# Shaping a minibinder against an addiction module antitoxin

A phenylalanine on a strand of the target, an addiction module antitoxin from Cyanobacteriota, lay at the heart of the site studied here, with helices beside it supplying both nonpolar and charged side chains. Every structure and binding effect described here is a computed estimate from a prediction model, and none was measured.

Target sequence: MIEVRFTLPFIRRLKSLTKRYRKIQSDIQPIIEQLQNGNLIGDQISGLDFPIFKVRAKNSDIPTGKSGGYRVIYQVVSPELILLLLIYAKSDQTDVSLDEIKDAIGKA

Starting 83-residue binder: SLSRSAYRVLQTFLLFVVFNDPDGNPDPEFLREQFERAKEREGSNDESDEEFFEEALAYIKENEGEGDASEELLLWMQEKARQ

The predicted pose of the binder on its target:
Amino acid sequence: MIEVRFTLPFIRRLKSLTKRYRKIQSDIQPIIEQLQNGNLIGDQISGLDFPIFKVRAKNSDIPTGKSGGYRVIYQVVSPELILLLLIYAKSDQTDVSLDEIKDAIGKA
Amino acid sequence: SLSRSAYRVLQTFLLFVVFNDPDGNPDPEFLREQFERAKEREGSNDESDEEFFEEALAYIKENEGEGDASEELLLWMQEKARQ
């Protein structure tokens, strides 16, 4: 069982998305459960000093396919600790910059 | 300090506050409801959960107007985890 913790940037973005997307809990909760079970889902982002991953989640509130869903950025801090750094909707933001990720790490 | 099981209940509580409080205003009855749901989801019967809830609620109320309930809850959890 891996401990999954949240950051202030992650919570702020999640809250903003929740105001627009009522089914976000059912879309994101399975991601959190997978991480807690030790399944490091998604793809590692290159060019960072820490193990940072980006995972895709469906957005049940829109009719678009996989490219229209959410992205969750997380850091593997240790074998027993994962830190959720950011979440965004693909419709709002094409990608996340390394500077945004570094800023979220600093605010963690 | 928080045990891993207590932290897990509190994180589920935090998520329920985020998902179900679109305006971010602290309402003690609302917060109690989400906390009871979180305990039920995690299957917790630990007496320490109530002590942590009362501490978190006091912190949120003490910091009323500084941020919304979900942000204040997270800040409290982060500080509590460092102890």

The binder laid its helix 1 across the target's F6, I11 and L14, while its helix 4 reached the target's F6 to K15 stretch. Each candidate carried one replacement in the template, meaning the best design up to that point.

## The basic patch and the nonpolar centre

Predicted binding after E71W fell sharply. On binder helix 4, E71 had rested against target L8 and R12 and formed salt bridges with R12 and K15. The tryptophan lay instead against target I11, L14 and K15, and the binder shifted its pose. Exchanging a negative charge for a bulky ring probably removed an anchor on this positively charged patch.

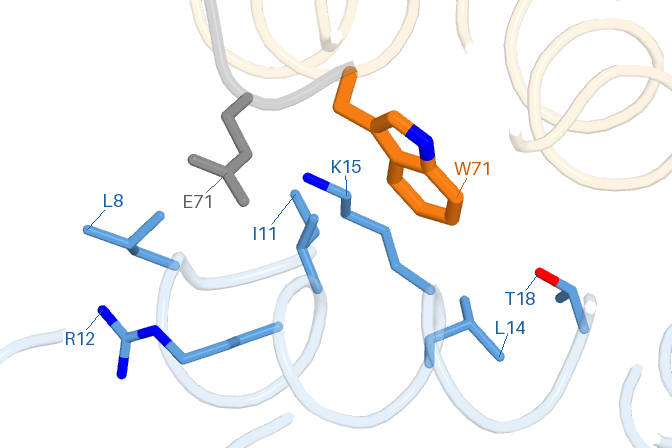
E71W near target L8, I11, R12, L14 and K15, with the old side chain in gray, the new one in orange and target residues in blue. These views use one predicted model apiece and draw its polar contacts as dashes; some don't hold up in repeat predictions, and the text doesn't count them.

Against the template, the L14A candidate lost heavily on predicted affinity. The binder's L14, on helix 1, had nestled against target F6 and I11, whereas alanine kept no lasting contact. A lone methyl group presumably left this nonpolar surface poorly covered.

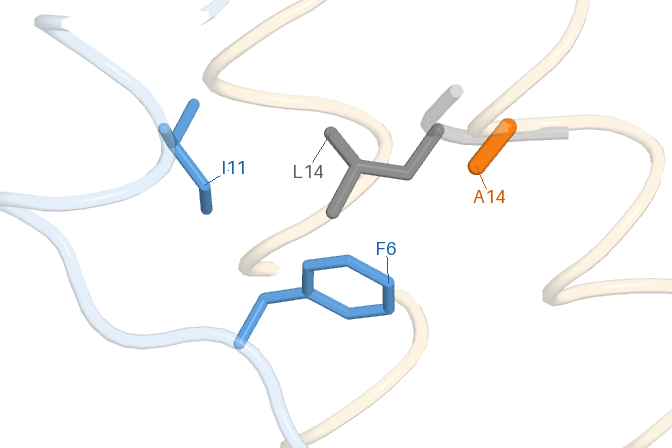
Binder L14A beside target F6 and I11.

Our model suggested that F16L made little difference to recognition. This helix 1 position only grazed target Q25 with either side chain, so the ring apparently contributed little. The starting design remained the template.

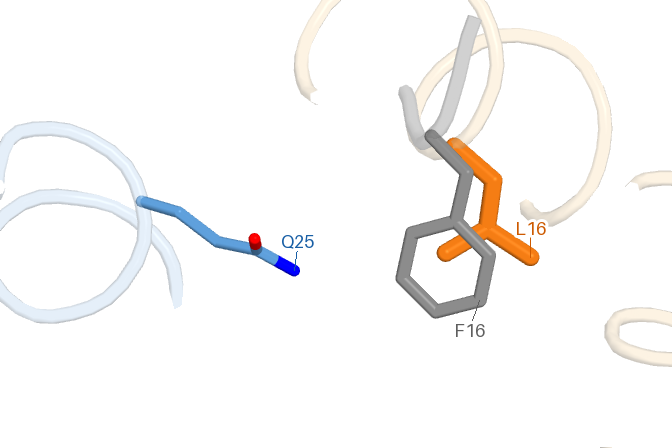
F16L beside target Q25.

## Along the target's strand

Binding after Q11N was predicted to improve, and this candidate became the template. On helix 1, Q11 had hydrogen-bonded to the backbone of target V4 and F6 while leaning on F6. Asparagine, the same amide on a shorter stem, kept the V4 bond and the packing but gave up the bond to F6. Binder L15 also gained contact with target I32. The shorter side chain may have let the helix settle more comfortably, a reminder that a lost hydrogen bond need not be a net cost.

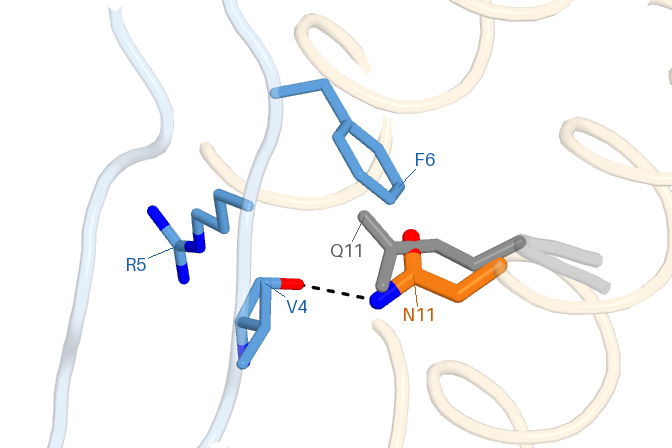
Q11N beside target V4, R5 and F6.

The A81G candidate tied with the new template on predicted affinity and was not kept. Near the end of helix 4, alanine had merely brushed target R5, and glycine made no persistent contact, so there was probably little to lose.

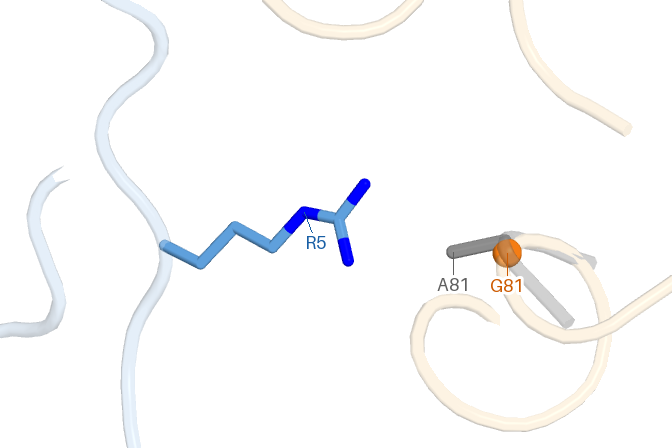
A81G near target R5.

## The target's lysines and the surface beside them

Our model suggested that D23A left recognition about the same. It removed a salt bridge between a binder loop and target K19. Such pairs often contribute little where water competes for the charges, which may have applied here. The template kept D23.

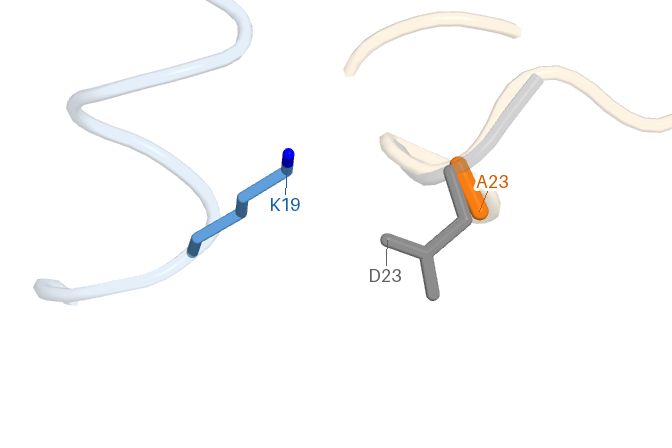
D23A near target K19.

Predicted binding after S70E was essentially unchanged. On helix 4, serine had only skimmed target I11 and K15, while glutamate lay against K15 and formed a salt bridge with it. However, binder E71 stopped packing against that lysine, and binder L14 lost touch with target F6. The gain and the losses may have cancelled, and S70 stayed.

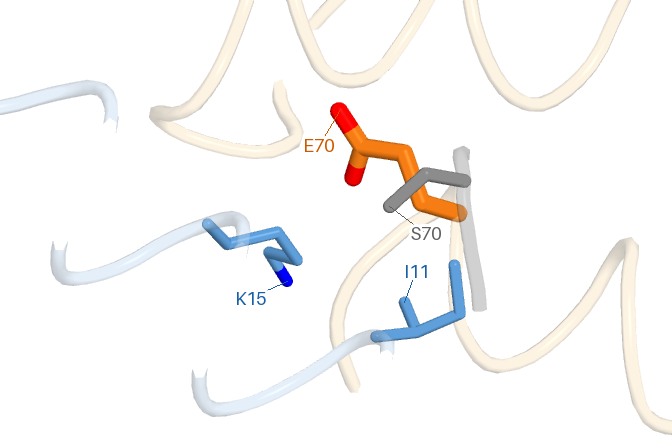
S70E beside target I11 and K15.

Against the template, L14F lost by a wide margin on modelled affinity. Phenylalanine touched target F6 and I11 just as the binder's leucine had, so its own contacts did not explain the drop. Elsewhere, binder D68 and E71 no longer packed against target K15, hinting that the ring disturbed the wider fit. Taken with L14A, this suggested a space suited to leucine's size and shape.

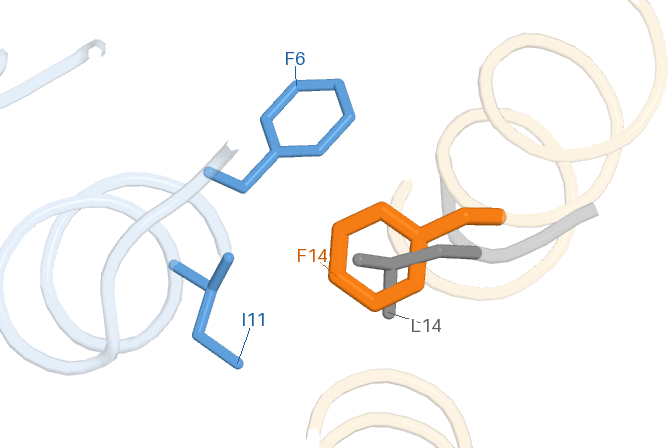
Binder L14F beside target F6 and I11.

Our model suggested that S70F hindered recognition. The ring reached target K15, which serine had scarcely met, but binder L14 lost contact with target F6, and binder V18 with target I11. Unlike glutamate, phenylalanine offered the lysine no opposite charge, perhaps leaving too little to offset the disturbed packing.

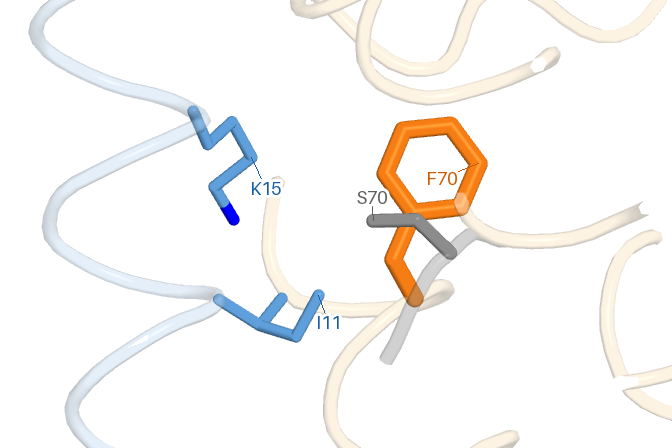
S70F beside target I11 and K15.

Binding after V18Y was predicted to be much weaker. On helix 1, valine had fitted against target I11, L14 and K15. Tyrosine touched target L14 and Q25 and hydrogen-bonded to T18, but the pose moved, and the binder's N11 and L14 lost their packing against target F6 and I11, respectively. The larger side chain probably could not fit where valine had sat.

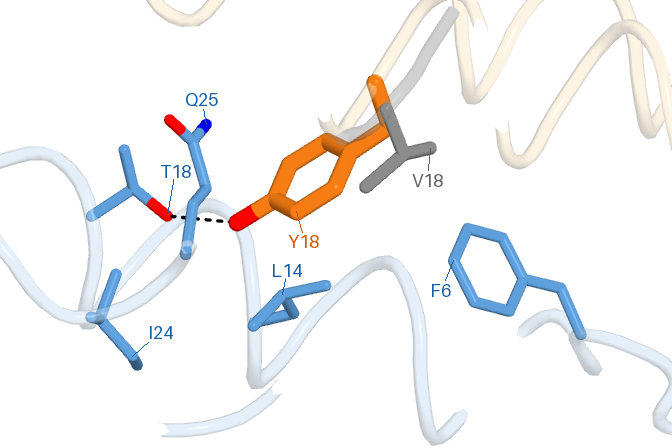
V18Y among target F6, L14, T18, I24 and Q25, with the old binder laid onto the new pose.

The L74I candidate fell far behind the template on predicted affinity. From helix 4, leucine had spanned target F6, T7, L8 and I11, while isoleucine retained only F6 and I11. Binder L14 and V18 also lost hold of target I11. Leucine and isoleucine are isomers, so the likely cause was shape: isoleucine branches closer to the backbone and places its bulk differently.

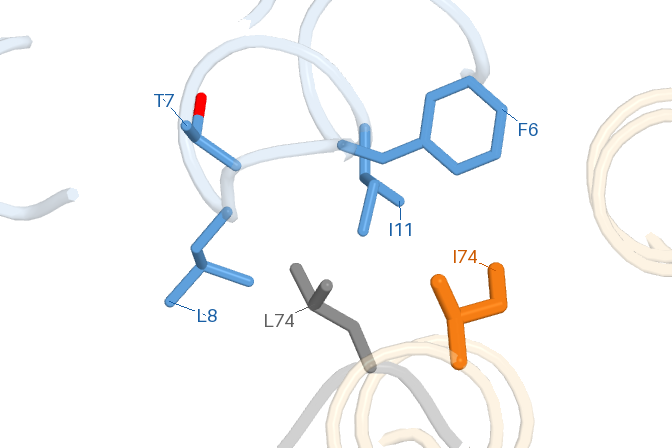
L74I beside target F6, T7, L8 and I11.

## The polar rim

Our model suggested that Y7Q enhanced recognition, and it joined Q11N in the template. Early in helix 1, tyrosine had lain against target E3 and R5. Glutamine kept only the E3 contact, while binder N11 gained a hydrogen bond to target Q36. A flexible polar side chain may have suited this charged rim better than a rigid ring, with part of the benefit arising at N11.

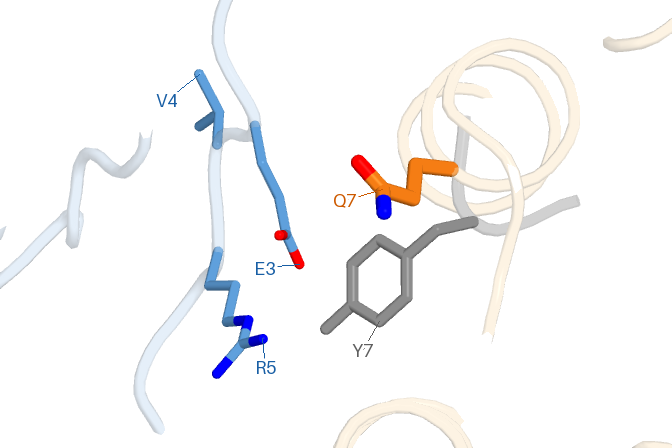
Y7Q beside target E3, V4 and R5.

Predicted binding after R41K held roughly level. Lysine preserved the salt bridge from binder helix 2 to target E33, suggesting that either positive side chain could serve. The template retained arginine.

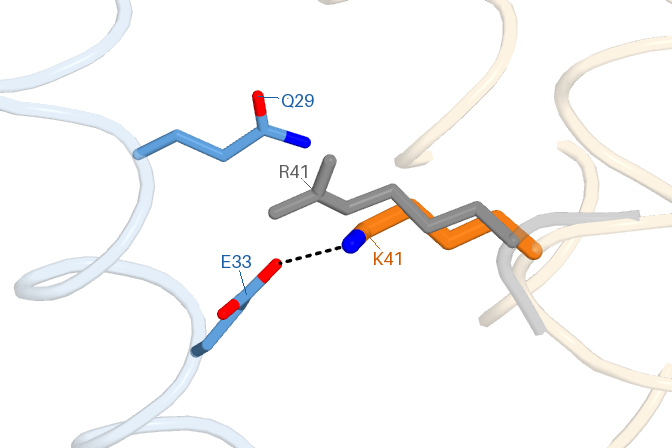
R41K near target Q29 and E33.

Against the template, S5R tied on computed affinity and was set aside. Neither serine nor arginine at this helix 1 position engaged the target steadily, so the added charge apparently found no partner.

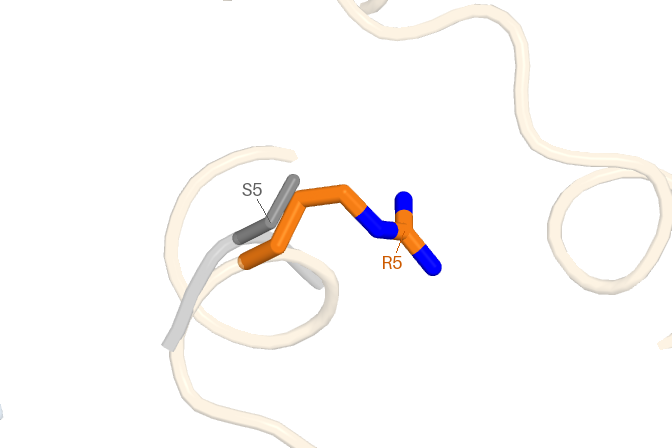
S5R on the binder, with no target residue near enough to be drawn.

Our model suggested that Q7R had no appreciable effect on recognition. Arginine kept glutamine's contact with target E3 and added a salt bridge to it, but also brought positive charge close to target R5. Attraction and repulsion plausibly balanced, and Q7 stayed.

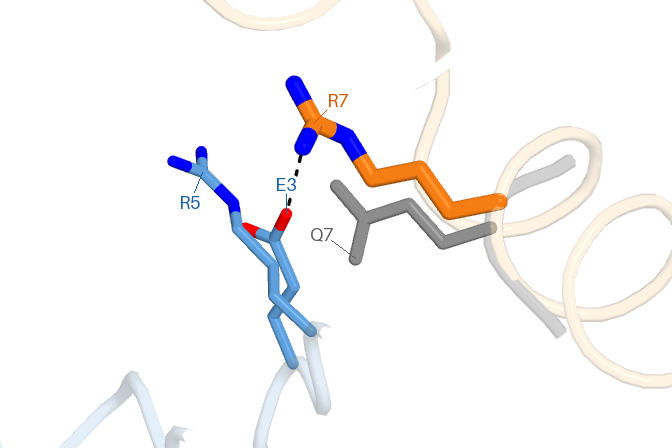
Q7R beside target E3 and R5.

## Facing the target's Q25 and I32

Predicted binding after L15F dropped steeply. On helix 1, leucine had sat against target F6 and I32. Phenylalanine kept those partners and added Q25, but binder N11 stopped packing against target F6, binder R8 stopped packing against target Q36, and binder R4 lost its hydrogen bond to the backbone of target M1. The extra bulk may have levered the early part of the helix out of place.

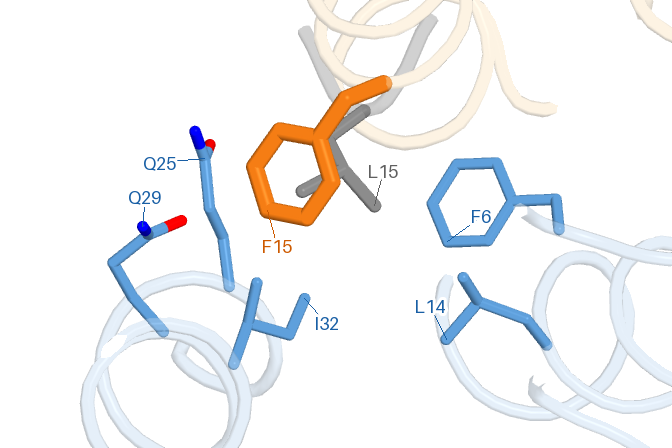
L15F among target F6, L14, Q25, Q29 and I32.

The F16Y candidate drew level with the template on predicted affinity and was not adopted. Both rings made only glancing contact with target Q25 and Q29. As with F16L, this helix 1 position seemed too peripheral to matter much.

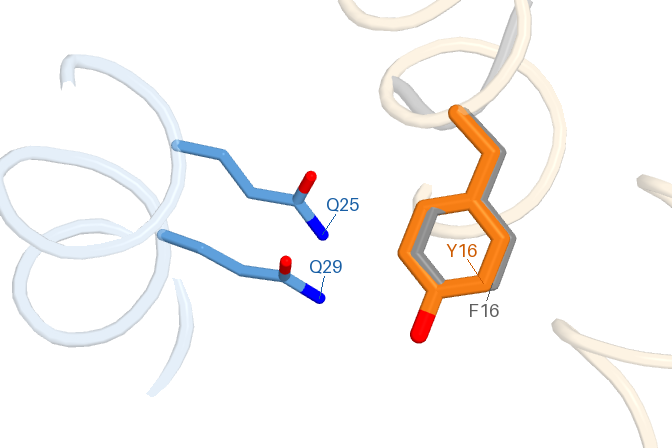
F16Y near target Q25 and Q29.

## The interface as a whole

The best design carried Y7Q and Q11N. It was predicted to bind better than the starting design, and its interface was modelled with confidence.

Final binder sequence: SLSRSAQRVLNTFLLFVVFNDPDGNPDPEFLREQFERAKEREGSNDESDEEFFEEALAYIKENEGEGDASEELLLWMQEKARQ

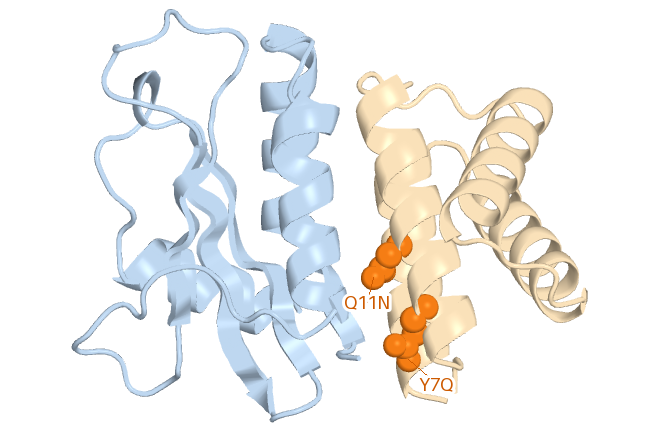
The final complex, with the target in pale blue, the binder in pale orange and the side chains changed by Y7Q and Q11N as orange spheres.

The predictions favored a closely fitted aliphatic centre, with the binder's L14, L15, V18 and L74 covering the target's F6, I11 and their neighbors. Around it they favored keeping the acidic binder E71 opposite target R12 and K15, a short amide at binder position 11 to meet the strand backbone, and a flexible polar residue, glutamine or arginine, at position 7. Binder F19 and D68 also made contacts but were never varied. Positions 5, 16, 23, 41 and 81 tolerated the replacements tried, and extra salt bridges from positions 7 and 70 brought no clear predicted gain.

The changes to avoid, by these predictions, were aromatic rings at binder positions 14, 15, 18, 70 and 71, trimming position 14 to alanine, and branching near the backbone at position 74. The modelled target favored leucine and valine in the middle, with slender polar or charged side chains around them.